User: How does this starting nanobody sit on its target, UniProt A3DCH1?

Target: NDLLYERTFDEGLCFPWHTCEDSGGKCDFAVVDVPGEPGNKAFRLTVIDKGQNKWSVQMRHRGITLEQGHTYTVRFTIWSDKSCRVYAKIGQMGEPYTEYWNNNWNPFNLTPGQKLTVEQNFTMNYPTDDTCEFTFHLGGELAAGTPYYVYLDDVSLYDP

Starting design: QLQLVESGGGLVQPGGSLRLSCEASGFTFSDYSMDWYRQAPGKQRELVAYISSHGSTTYADSVKGRFTISRDNAKNTVYLQMNSLRPEDTAIYYCAKDRSTPWGSEEYWGKGTPVTVSS

Computed backbone of the complex, before any changes:
């Protein structure tokens, strides 16, 4: 079973994926056709202002419950028209903001013209938590020179 | 001191309208996106509407075409206009300054404003 309600964007829908602006961050979003891939659409974030902090620009999916003892597969394809970084995590959407998966605290580097596909497993070793989100931070020091695009597609949080 | 104060809830008949307001203080309102969430009894809090700092919006499918989020940065206020209300819209409605910061003791939900849609 997949925990995400919207994964491919191919119907032109993105909810519950949405953005967050914090501390001067500014962004916009749209679901767009992927050039050269008929029928494929992606969530496109426009980073307009990087803001003060890494979390100042986000795209995220909320409404996630992680069950203790389950091993999940995280998968997504992400790319940008500029050289930038993205910090991806799955964790609590409120205090204390525990991060259950975050690529061992390492941002991903995006290279223009190259799609990055990530697939990793993690086990939920904490008590079951129904306050989780899957989020991508793109602000502050992570950002490239604005404005630019970051694309997300084929995103999955799978529970076998 | 960061504060979010919701108002405008009440009892309304199906098909009626309400306008919710949320006054914000203690932060630079124009630097942040704002949300409306709702929580019905026995259910998780759910995002209803989002507005960016510059006015771009998105809505849950269940409220599209009936609800409109707006903001007035001069008054530090976000609004939710709710039209064609249905019994399933009954919930406590919360505005939120976006709760994405890891230093979040000042990240806060408002106290909520109850909305009851009933004959």
């Amino acid at each position: 079973n997949d925990l995400l309600y919207e994964r491919t964007f191919d119907e032109g829908l993105c909810f519950p994926w949405h953005t967050c602006e914090d501390s001067g961050g500014k962004c916009d979003f749209a679901v767009v056709d992927v050039p050269g891939e008929p029928g494929n659409k992606a969530f496109r974030l426009t980073v307009i202002d990087k803001g003060q902090n890494k979390w100042s620009v986000q795209m995220r999916h909320r409404g996630i419950t992680l069950e203790q003892g389950h091993t999940y597969t995280v998968r997504f394809t992400i790319w940008s028209d500029k050289s930038c970084r993205v910090y991806a995590k799955i964790g609590q959407m409120g205090e204390p903001y525990t991060e259950y998966w975050n690529n061992n605290w390492n941002p991903f580097n995006l290279t223009p013209g190259q799609k990055l596909t990530v697939e990793q497993n993690f086990t939920m070793n904490y008590p079951t938590d129904d306050t989780c989100e899957f989020t991508f931070h793109l602000g502050g020091e992570l950002a490239a020179g604005t404005p630019y695009y970051v694309y997300l597609d084929d995103v999955s949080l799978y529970d076998p | 001191q960061l504060q979010l104060v919701e108002s405008g809830g009440g009892l309304v008949q199906p098909g009626g309208s309400l306008r919710l307001s949320c006054e914000a203080s203690g932060f630079t309102f124009s630097d942040y996106s704002m949300d409306w969430y709702r929580q019905a009894p026995g259910k998780q809090r759910e995002l209803v509407a989002y507005i960016s700092s510059h006015g771009s919006t998105t809505y849950a499918d269940s409220v599209k075409g009936r609800f409109t989020i707006s903001r007035d940065n001069a008054k530090n206020t976000v609004y939710l206009q709710m039209n064609s209300l249905r019994p399933e819209d009954t919930a406590i409605y919360y505005c939120a300054k976006d709760r994405s910061t890891p230093w979040g003791s000042e990240e806060y939900w408002g106290k909520g404003t109850p909305v009851t849609v009933s004959s």

Reply: Its CDR1 and CDR2 lie against target strands carrying Thr19, Glu21, Asp28 and Phe29. CDR3 reaches the target's Trp55, Arg60 and Tyr97, while the framework covers target Phe15. Numbering is sequential along each chain, not an antibody scheme. All structures and binding outcomes here are computed, not measured.

User: Binder Tyr50, in CDR2, rests against target Thr19 and hydrogen-bonds to it. Is Tyr50→Met tolerated without loss of affinity?

Reply: Yes, predicted affinity is about unchanged. Methionine only grazes target Thr19 and Phe29, suggesting the tyrosine's hydrogen bond is dispensable. The start remains the running best.

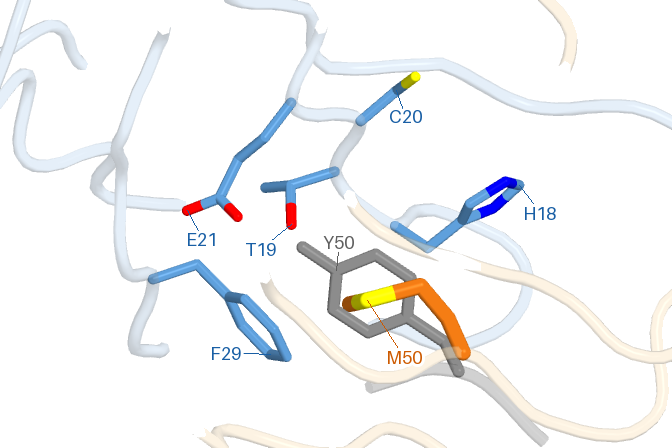
Tyr50→Met near target Thr19 and Phe29, with the old side chain gray, the new one orange and target residues blue. In every panel, a dashed line is a polar contact in that particular model; the text counts only contacts that most of the models share.

User: CDR1's Asp31 touches target Gly24. If the running best acquires Asp31→Thr, which way would binding move?

Reply: Sharply downward, the prediction says. No reliable pose emerges, so contacts cannot explain the drop. Asp31 stays.

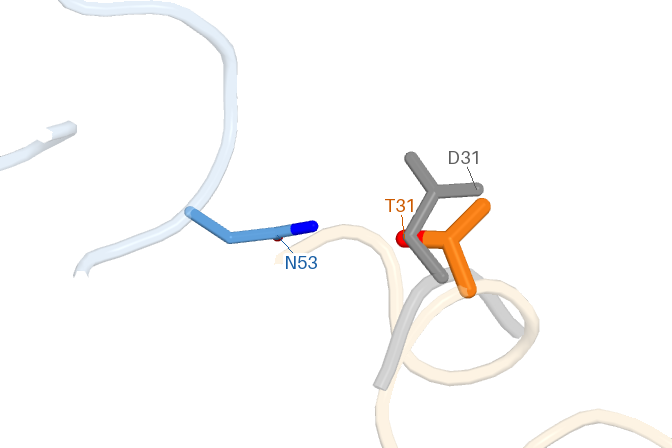
Asp31→Thr near target Asn53, with the old binder overlaid on the new pose.

User: CDR3's Thr101 meets target Trp55, and its backbone hydrogen-bonds to Tyr97. Real talk, is Thr101→Tyr bad news?

Reply: No, the predicted news is neutral. Tyrosine lies against target Trp55, Tyr87 and His137, but the wider contact brings no clear advantage, and the candidate is set aside.

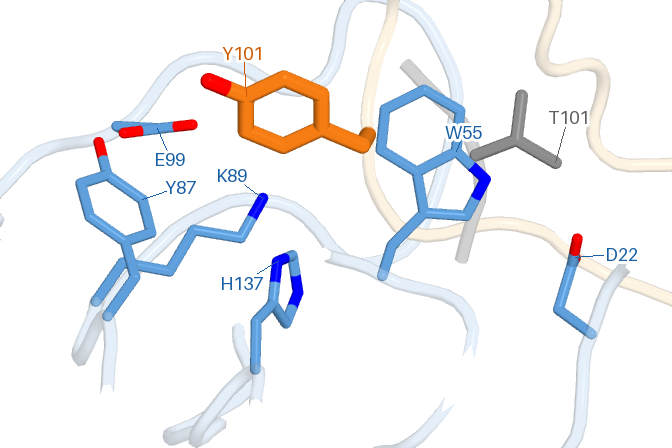
Thr101→Tyr near target Trp55, Tyr87 and His137.

User: Back to binder Tyr50 and its hydrogen bond to target Thr19. Does Tyr50→Phe improve binding?

Reply: Yes, predicted binding improves, making this the running best. The ring nestles against target His18, Thr19 and Phe29, and the pose shifts, pairing binder Asp31 with target Lys26 and binder Ser52 with target Asp28. Since methionine gives no gain, this patch seems to prefer an aromatic ring without the hydroxyl.

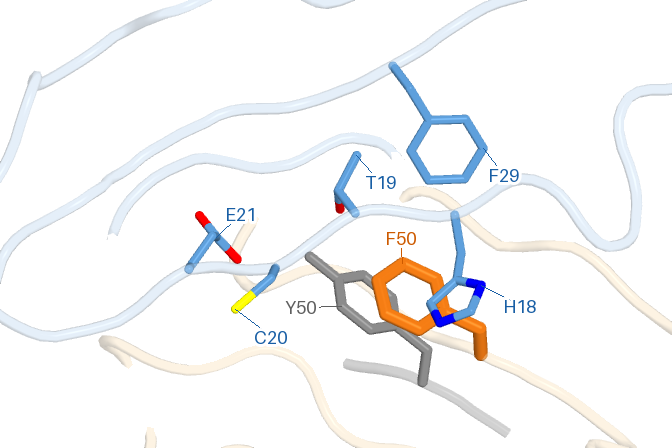
Tyr50→Phe near target His18, Thr19 and Phe29.

User: CDR3's Asp98 touches target Cys20 and forms a salt bridge with Arg60. Is Asp98→Ser tolerated?

Reply: No, predicted affinity falls steeply, with no dependable pose. Serine is shorter and uncharged, so losing the salt bridge is the likely cause. Asp98 stays.

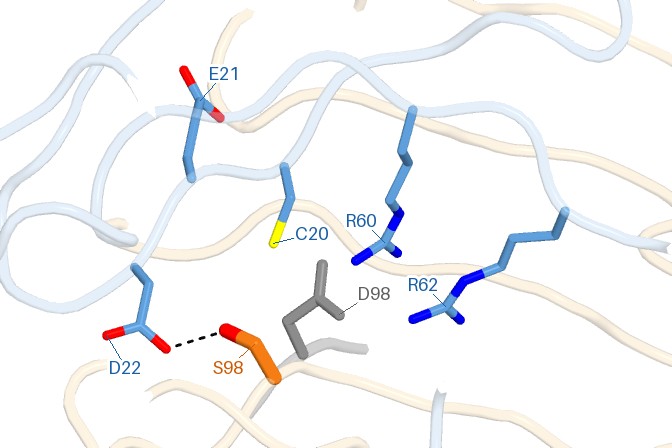
Asp98→Ser near target Cys20 and Arg60.

User: Binder Thr101 now only brushes target Trp55 and Tyr97. Supposing Thr101→Trp, where would binding go?

Reply: Far downward, by prediction, and the binder's placement becomes uncertain. Tyrosine is tolerated here in the starting design, so either the larger indole or the shifted pose may leave too little room. Thr101 stays.

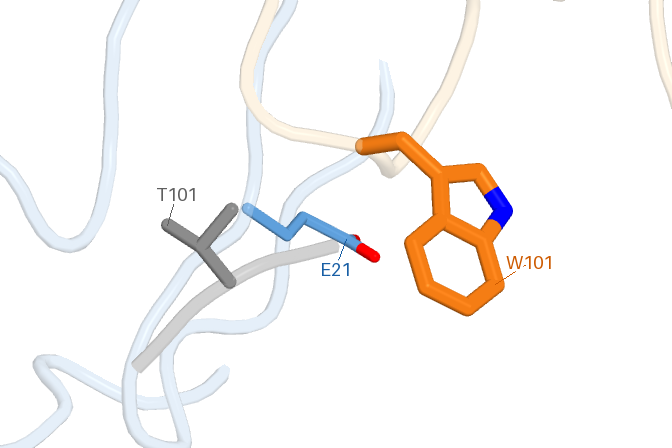
Thr101→Trp near target Glu21, with the old binder overlaid on the new pose.

User: CDR3's Ser105 skims target Cys20, Asp22, Trp55, Gln58, Met93 and Tyr97. Frankly, is Ser105→Leu bad for binding?

Reply: No, it is modelled as neutral. Leucine fits against target Cys20, Asp22, Trp55 and Gln58, but the salt bridge to target Lys26 and a hydrogen bond to Asp28 disappear. Gains and losses may cancel, and the running best stands.

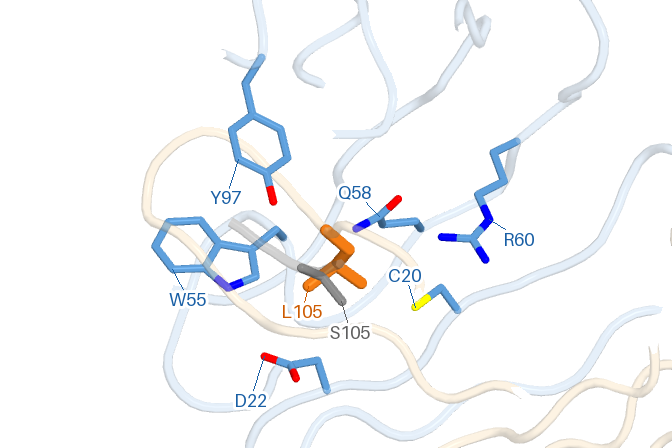
Ser105→Leu near target Cys20, Asp22, Trp55 and Gln58.

User: CDR2's Ser53 hydrogen-bonds to target Glu21 through both backbone and side chain. Does Ser53→Asn improve binding?

Reply: No, predicted binding is much worse, without a convincing pose. The longer amide probably cannot reproduce serine's close grip on the carboxylate. Ser53 stays.

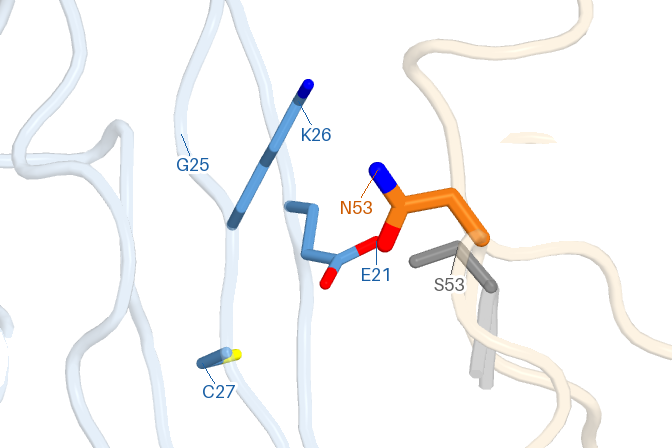
Ser53→Asn near target Glu21 and Lys26.

User: Binder Ser105 still sits loosely near target Asp22, Trp55 and Tyr97. Does affinity survive Ser105→Thr?

Reply: Yes, and predicted affinity even rises greatly, giving a new running best. Threonine presses on target Asp22 and its backbone hydrogen-bonds to Tyr97, although binder Ser100 loses its bonds to target Asp22 and Trp55. A small branched residue may steady the loop in a way serine and leucine do not.

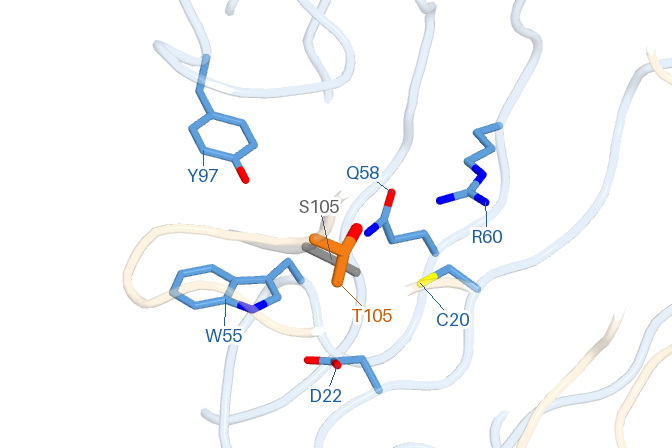
Ser105→Thr near target Asp22, Trp55 and Tyr97.

User: Binder Phe50 lies against target His18, Thr19 and Phe29. If the running best takes Phe50→Glu, which direction would binding move?

Reply: A long way down is the expectation, and no trustworthy pose results. Burying a charge is probably costly on a patch that accepts phenylalanine, tyrosine and methionine. Phe50 stays.

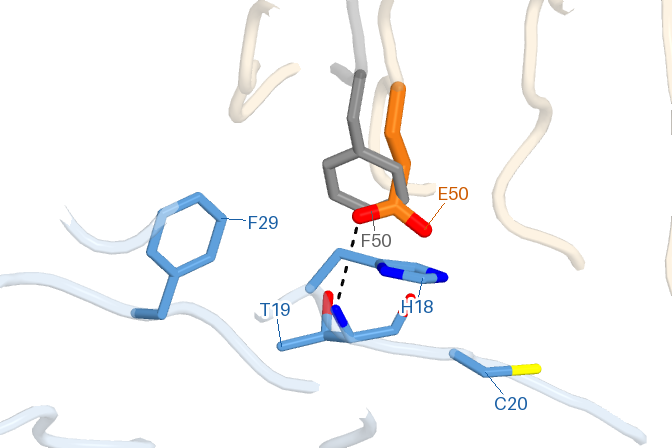
Phe50→Glu near target His18, Thr19 and Phe29.

User: CDR3's Trp103 leans on target Tyr97. Honestly, is Trp103→Tyr bad news?

Reply: No, computed binding is about level. Tyrosine keeps that contact, so either aromatic ring seems to serve. The running best retains Trp103.

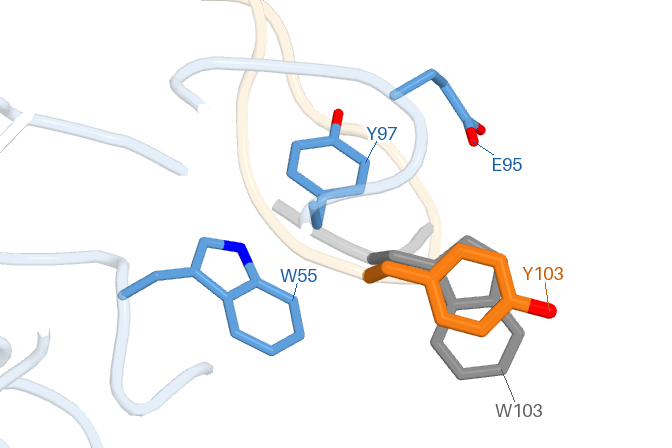
Trp103→Tyr near target Trp55, Glu95 and Tyr97.

User: CDR2's His54 contacts target Asp28 and Ile48. Does His54→Ser improve binding?

Reply: Yes, in the prediction, and the edit is carried forward. Serine still touches Asp28, while target Lys26 trades its salt bridge with binder Asp31 for a hydrogen bond with binder Ser53. The smaller residue may let CDR2 settle more comfortably.

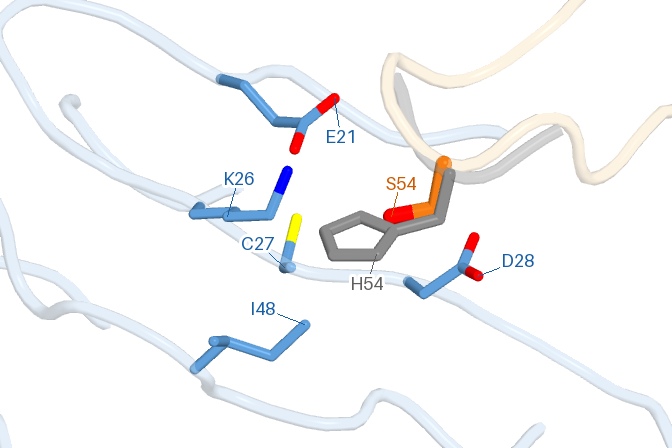
His54→Ser near target Lys26, Asp28 and Ile48.

User: CDR1's Asp35, salt-bridged to target Arg60 in the starting design, now just grazes His18. Is Asp35→Trp tolerated without loss of affinity?

Reply: Yes, and predicted affinity improves, so this becomes the running best. Tryptophan makes only glancing contact with target Arg60 and Arg62, and binder Glu107 loses its salt bridge to Arg60. The contacts do not explain the gain.

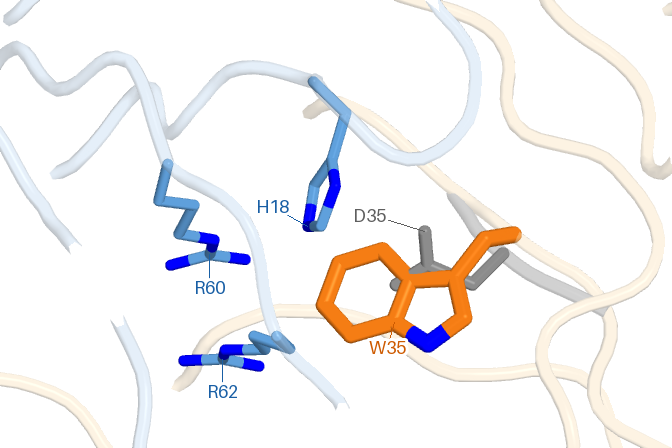
Asp35→Trp near target His18, Arg60 and Arg62.

User: CDR2's Ser52 hydrogen-bonds to target Asp28 and touches Phe29. With Ser52→Gln, where would binding move?

Reply: Probably nowhere; the prediction stays flat. Glutamine hydrogen-bonds to target Thr19, Glu21 and the Cys27 backbone, but binder Ser53 loses its backbone bond to Glu21, perhaps offsetting the gain. Ser52 stays.

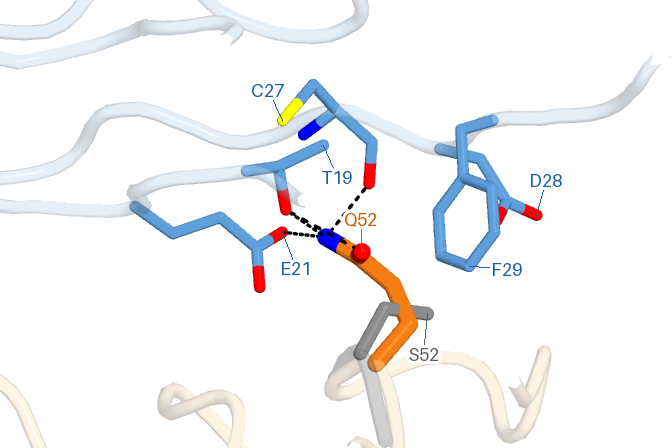
Ser52→Gln near target Thr19, Glu21, Cys27 and Asp28.

User: CDR1's Ser33 hydrogen-bonds to target Glu21. Real talk, is Ser33→Arg bad for binding?

Reply: Yes, predicted binding suffers badly, and the pose is unresolved. Although its charge complements Glu21, arginine is probably too long for this close contact. Ser33 stays.

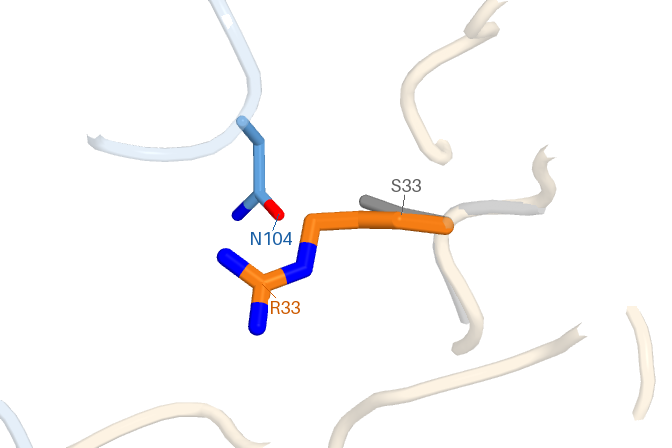
Ser33→Arg near target Asn104, with the old binder overlaid on the new pose.

User: Binder Ser52 still engages target Asp28 and Phe29. Does Ser52→Lys improve binding?

Reply: No, it is predicted to be far worse, with no credible pose. Glutamine fits, so size alone is an unlikely explanation; lysine may bury its charge without suitably placed partners. Ser52 stays.

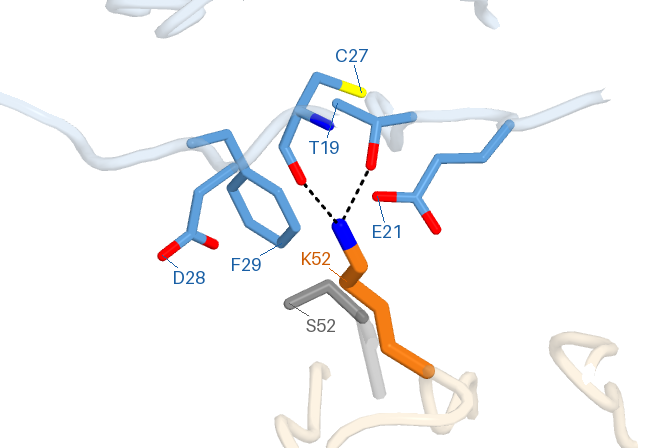
Ser52→Lys near target Glu21, Asp28 and Phe29.

User: Which candidate is best overall?

Reply: The one combining Tyr50→Phe, Ser105→Thr, His54→Ser and Asp35→Trp. It is predicted to bind far better than the start, with a confidently modelled interface.

Final design: QLQLVESGGGLVQPGGSLRLSCEASGFTFSDYSMWWYRQAPGKQRELVAFISSSGSTTYADSVKGRFTISRDNAKNTVYLQMNSLRPEDTAIYYCAKDRSTPWGTEEYWGKGTPVTVSS

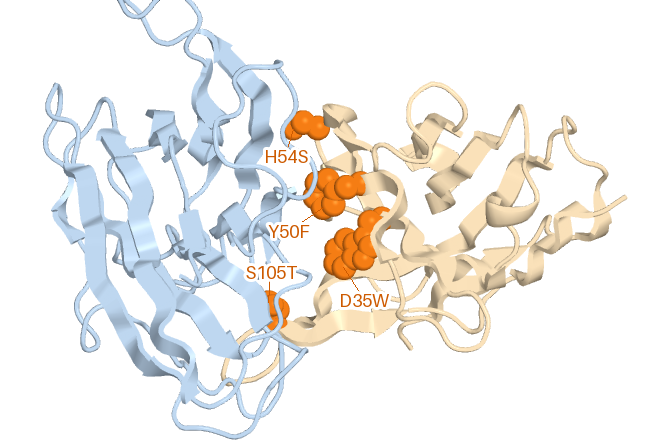
The final complex, with the target pale blue, the binder pale orange and side chains that differ from the start as orange spheres.

User: What does this target want from a binder?

Reply: The predictions favor a nonpolar aromatic ring at binder position 50, against target His18, Thr19 and Phe29, with framework Leu47 and Ala60 covering target Phe15. They also favor small hydroxyl residues: binder Ser33 and Ser53 bond to target Glu21, while binder Ser52, Ser54 and Ser56 gather around target Asp28.

In CDR3, they favor aspartate at 98 for target Arg60, an aromatic at 103 for target Tyr97, and threonine at 105 beside target Asp22. Elsewhere in the binder, tryptophan is preferred to aspartate at 35, and aspartate to threonine at 31, for unclear reasons.

They argue against removing the charge at 98, putting glutamate at 50, lengthening 53 to asparagine or placing tryptophan at 101. Arginine at 33 and lysine at 52 also fare poorly despite nearby target acids, suggesting that fit matters more there than opposite charge.